The target is a DUF433 domain-containing protein.

Target sequence: MAQRKPSIKTKRGNPSTHEMVREIYEGKVYEYYPLGEYVVAARGVCGGRPTPKYTRMDARWVIGYLKLGRTAEDLAAAHGVPVEAIHEVVKLQSAYDYEKSYV

Starting minibinder sequence: MSEKEKEEKIEIIFEIEDEIDDMAWEAMKSILKIAEKSGKEKKEEVLKLFDKIQQMVDQIMENPDPEELKKSMKEFKKKLKELLKSIQ

All structures and binding outcomes described here are computational predictions, and none has been measured.

## Step 1: F50->W

Binder F50, on helix 2, rests against the target's G64, Y65 and L68. In the model, F50->W appears to compromise binding. Tryptophan adds target W61 to these contacts, but binder I53 loses it, which suggests crowding. The starting design remains the current lead.

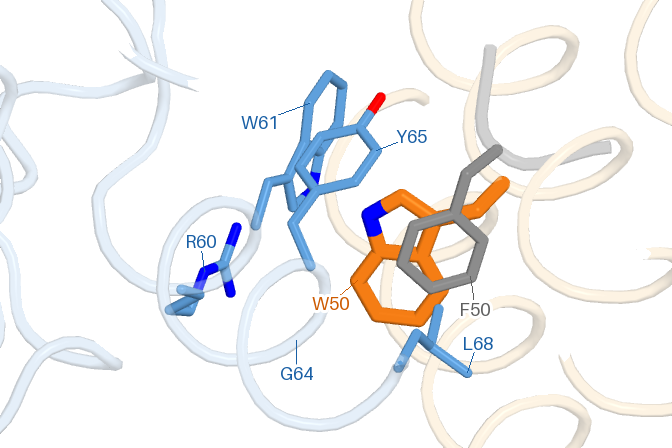
F50->W, with the old side chain gray, the new one orange and target R60, W61, G64, Y65 and L68 blue. The close-ups each come from a single predicted structure, whose polar contacts are dashed; some don't hold up in repeat predictions, and the text doesn't count them.

## Step 2: L32->A and D51->Q

Binder L32, on helix 1, touches target G64 and L68, while D51, on helix 2, hydrogen-bonds to target Y65 and forms a salt bridge with R70. With both swaps, predicted binding appears unaffected, and neither is kept. A32 has no stable partner and Q51 only grazes target Y65; a new contact between binder Q54 and Y65 may compensate.

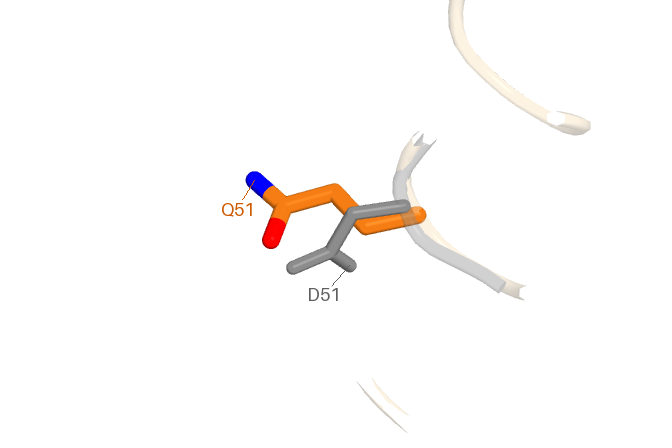
D51->Q, with the old binder overlaid on the new pose and no target residue near enough to draw.

## Step 3: A35->G

Binder A35, on helix 1, just brushes target L68. With glycine in place, the binder is expected to bind better and becomes the current lead. G35 makes equally little contact, but neighbouring E36 gains a salt bridge to target K67, so the benefit may be indirect.

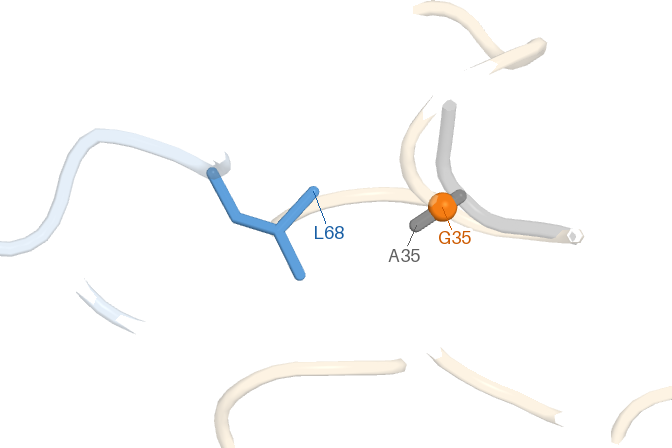
A35->G beside target L68, with the old binder overlaid on the new pose.

## Step 4: D51->V

This swap replaces the binder's polar partner for target Y65 and R70. It is a predicted loss for binding and is dropped. Valine merely leans on Y65, and the binder shifts position. Since glutamine is tolerated in step 2, polarity may matter more here than charge.

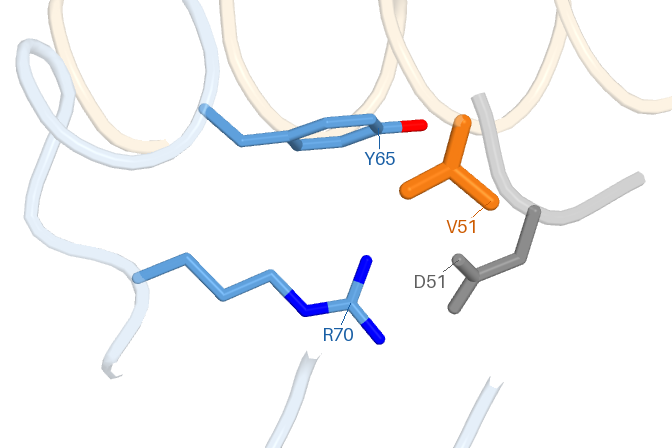
D51->V beside target Y65 and R70.

## Step 5: E15->N and Q54->L

Binder E15, on helix 1, has no lasting contact, while Q54, on helix 2, touches target W61 and hydrogen-bonds to H79. The pair appears to boost modelled binding and joins the current lead. N15 remains unengaged, whereas L54 nestles among target M57, W61, Y65 and H79. Filling this largely hydrophobic patch is the likely reason, although neither swap is tested alone.

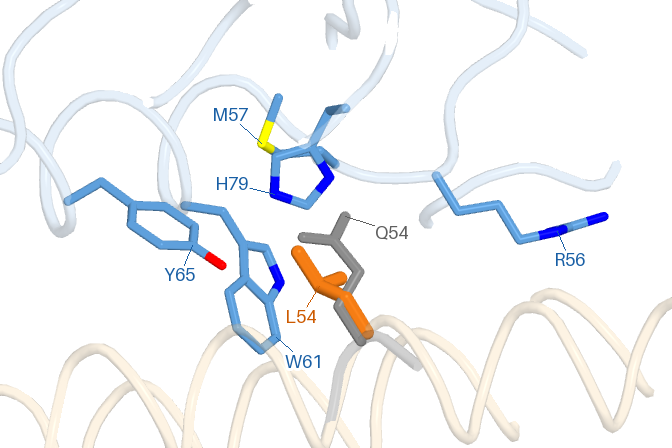
Q54->L among target R56, M57, W61, Y65 and H79.

## Step 6: M28->G and F50->L

Binder M28, on helix 1, contacts target W61 and G64, and F50 now meets target W61, Y65 and L68. In the presence of both swaps, computed binding appears enhanced, and both carry forward. G28 scarcely reaches W61, L50 retains W61 and Y65, and binder W25 regains contact with W61. Together, the smaller residues may give that target ring more room.

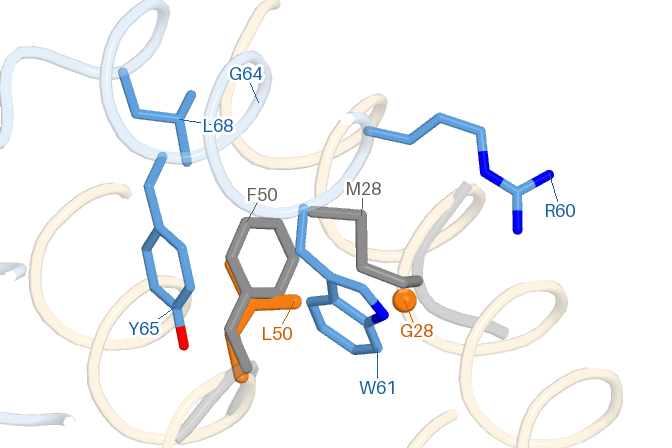
M28->G and F50->L near target W61, G64, Y65 and L68.

## Step 7: M61->N and P64->E

Binder M61, on helix 2, lies against target R56, and the loop residue P64 against target K28. With both replaced, the binder is predicted to bind about the same, so the current lead stands. Both contacts persist, suggesting that these sites also accept polar side chains.

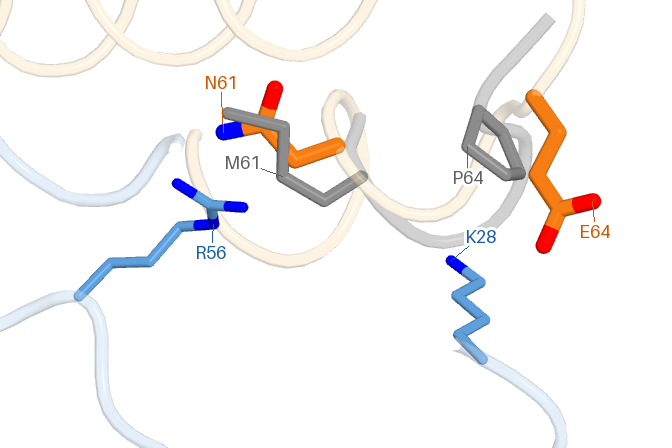
M61->N and P64->E beside target K28 and R56.

## Step 8: E17->T and D18->Q

On binder helix 1, E17 forms salt bridges with target K28 and R56, and D18 hydrogen-bonds to the target backbone at V45 and G47. The pair is binding-neutral in the model and is not adopted. T17 bonds to the backbone of target G44, and Q18 touches G47. New salt bridges, from binder E7 and D22 to target R43 and R49 respectively, may offset the losses.

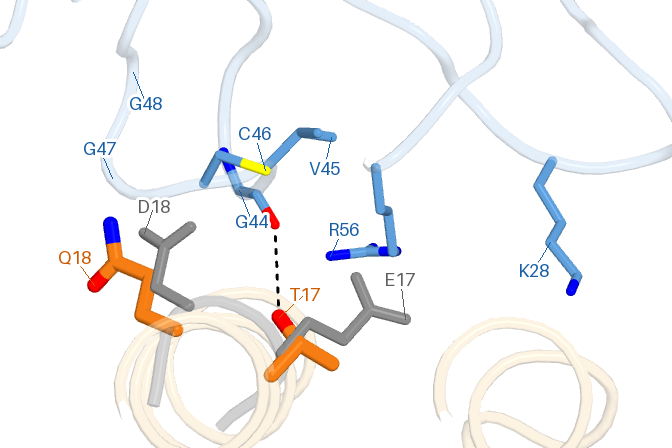
E17->T and D18->Q near target K28, R56 and the G44–G48 stretch.

## Step 9: W25->L and L54->F

Binder W25, on helix 1, lies against target R60 and W61, and L54 occupies the patch around target M57. The swaps appear to compromise predicted binding and are discarded. L25 touches only target D58, while F54 adds target R56. Lost tryptophan packing, excess bulk at 54 or repulsion as binder K29 nears target R60 could each contribute.

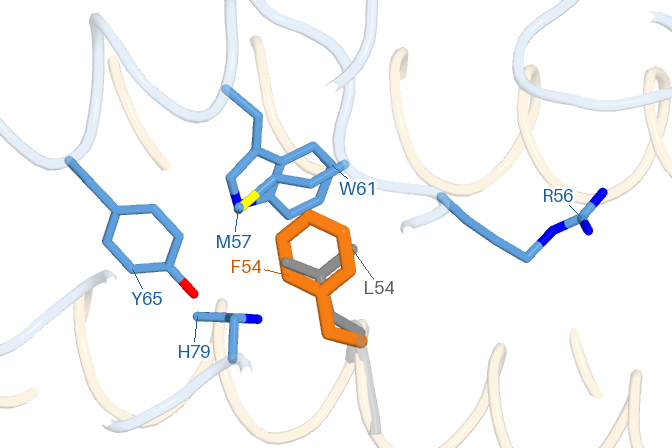
L54->F among target R56, M57, W61, Y65 and H79.

## Step 10: D18->E

Binder D18 touches target G44 and bonds to the backbone of V45 and G47. With glutamate there, modelled binding appears unaffected, and D18 stays. The longer side chain bonds to the G44 backbone instead, so this loop seems to offer alternative partners.

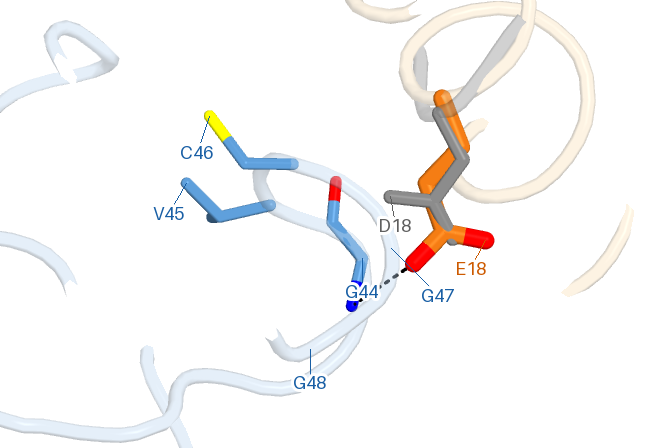
D18->E along target G44–G48.

## Step 11: I53->Y

Binder I53, on helix 2, sits against target W61. With tyrosine in place, the binder is expected to bind far worse, and the swap is rejected. Y53 still meets W61, while binder V57 loses target R56. The ring may be too bulky, though the contacts hardly explain so large a drop.

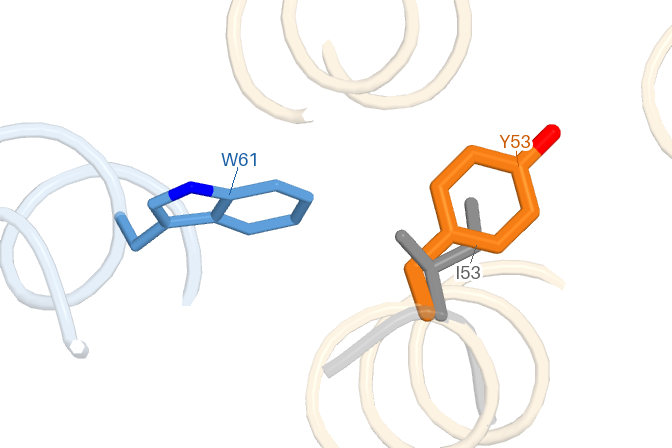
I53->Y beside target W61.

## Step 12: F14->M

Binder F14, on helix 1, covers target V29, R43 and G44. The swap is predicted to be binding-neutral and is not retained. Methionine keeps R43 and G44, suggesting that an aromatic ring is dispensable here.

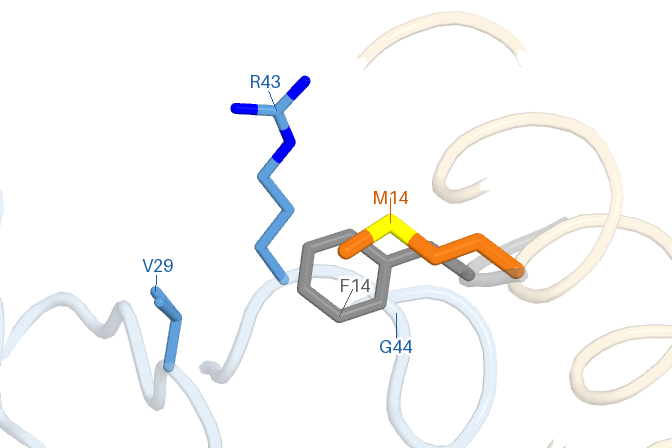
F14->M beside target V29, R43 and G44.

## Step 13: E17->L and K43->M

Binder E17 pairs with target K28 and R56, while K43, on helix 2, only skims target L68. In the model, these swaps appear to compromise binding severely, and both are dropped. L17 touches R56 but forms no salt bridges. M43 reaches target W61, Y65 and L68, while binder L47 loses target L68 and R70. Lost polarity at 17 or disturbed helix 2 packing may be responsible.

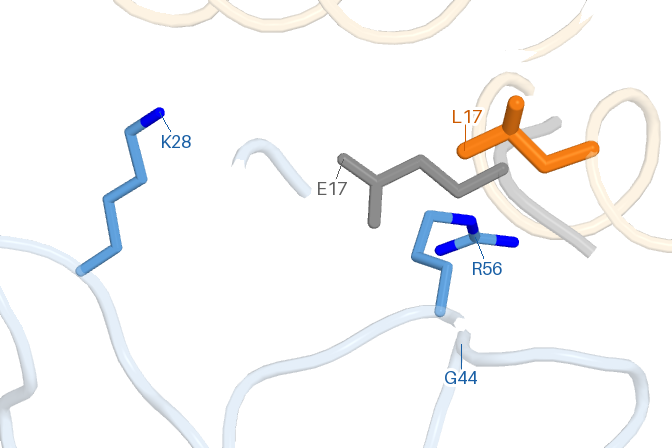
E17->L near target K28, G44 and R56.

## Step 14: A24->L and L54->V

Binder A24, on helix 1, grazes target W61, and L54 contacts target M57, W61, Y65 and H79. With both swaps, computed binding appears greatly diminished, leaving the current lead unchanged. L24 presses on W61, V54 retains only H79, and binder F14 loses target R43 and G44. Added bulk at 24, an underfilled patch at 54, or both could explain this.

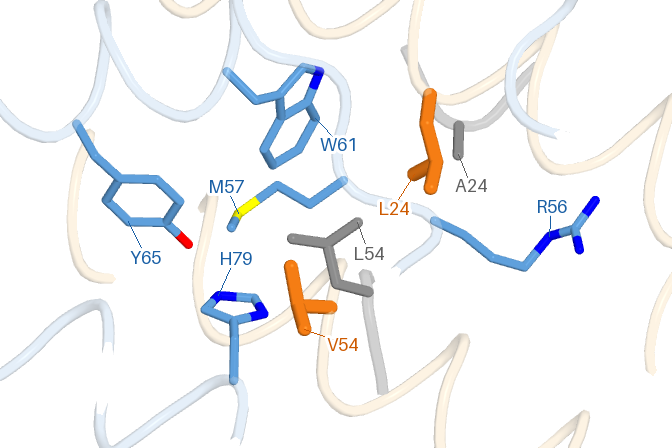
A24->L and L54->V near target M57, W61, Y65 and H79.

## Step 15: D21->V

Binder D21, on helix 1, bonds to the backbone of target C46 and pairs with R56. With valine in place, predicted binding is much the same, and D21 stays. V21 still touches C46, and binder E17 gains bonds to the target backbone at C46 and G47, perhaps standing in for the aspartate.

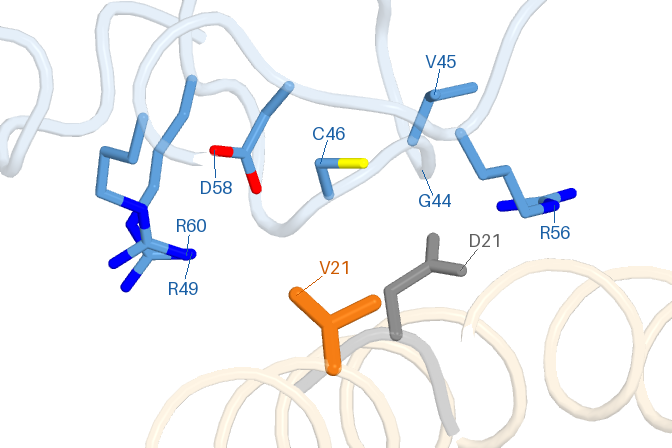
D21->V near target C46, R49 and R56.

## Step 16: I10->W and A24->I

On binder helix 1, I10 rests on target V29 and A24 lightly touches target W61. The pair is a computed loss for binding and is set aside. W10 finds no stable partner, and I24 makes a backbone hydrogen bond with W61. The cost may come from losing V29 or from enlarging position 24.

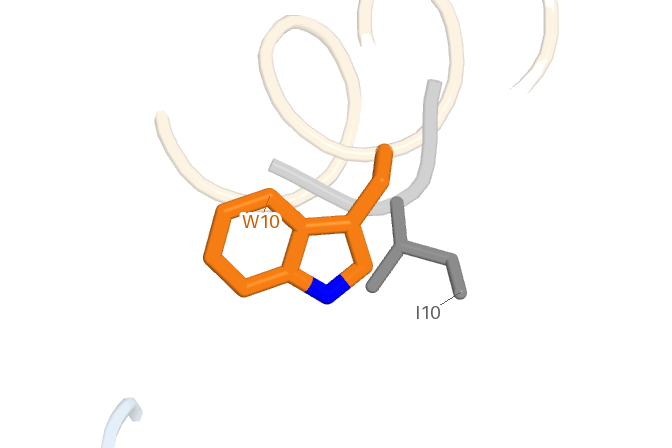
I10->W, with the old binder overlaid on the new pose and no target residue near enough to draw.

## Step 17: A24->F and G28->M

Binder A24 and G28 both make only marginal contact with target W61. The swaps appear to weaken predicted binding sharply, and neither is kept. Both new side chains meet W61, the binder shifts, and salt bridges to target R22 and K28 disappear. Crowding around W61 plausibly displaces helix 1.

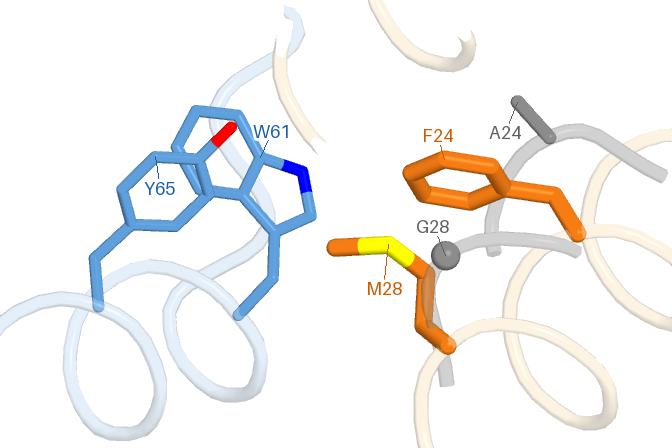
A24->F and G28->M beside target W61 and Y65.

## What the predictions favor

The best design is that of step 6, carrying E15->N, M28->G, A35->G, F50->L and Q54->L. It is predicted to bind far better than the start.

Final sequence: MSEKEKEEKIEIIFNIEDEIDDMAWEAGKSILKIGEKSGKEKKEEVLKLLDKILQMVDQIMENPDPEELKKSMKEFKKKLKELLKSIQ

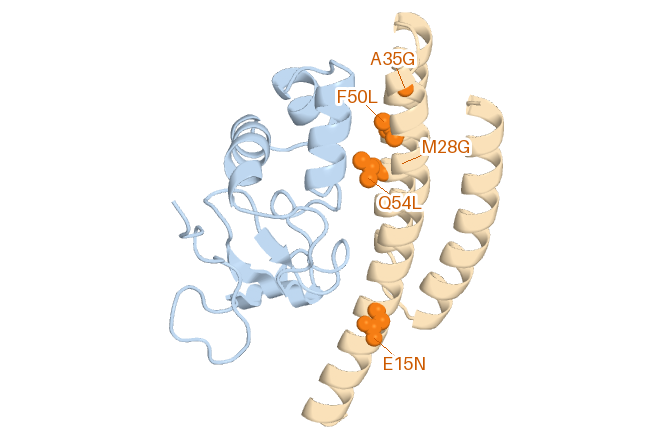
The final complex, with the target pale blue, the binder pale orange and changed side chains as orange spheres.

The predictions favor medium-sized aliphatic side chains against the target's helical surface at W61, Y65 and L68, supplied by binder L47, L50, I53 and L54. Binder W25 flanks this core, small residues occupy positions 24, 28 and 35, and a polar residue suits position 51.

Along the target's R43–G47 loop and nearby K28 and R56, the predictions are more permissive. They accept phenylalanine or methionine at binder position 14, several polar arrangements at 17 and 18, and aspartate or valine at 21.

The clearest choices to avoid in the binder are tryptophan at 50, valine at 51 and tyrosine at 53. Paired swaps also caution, less decisively, against enlarging 24, placing leucine at 17, or exchanging L54 for phenylalanine or valine. Above all, the predictions favor a binder that packs around target W61 without crowding it.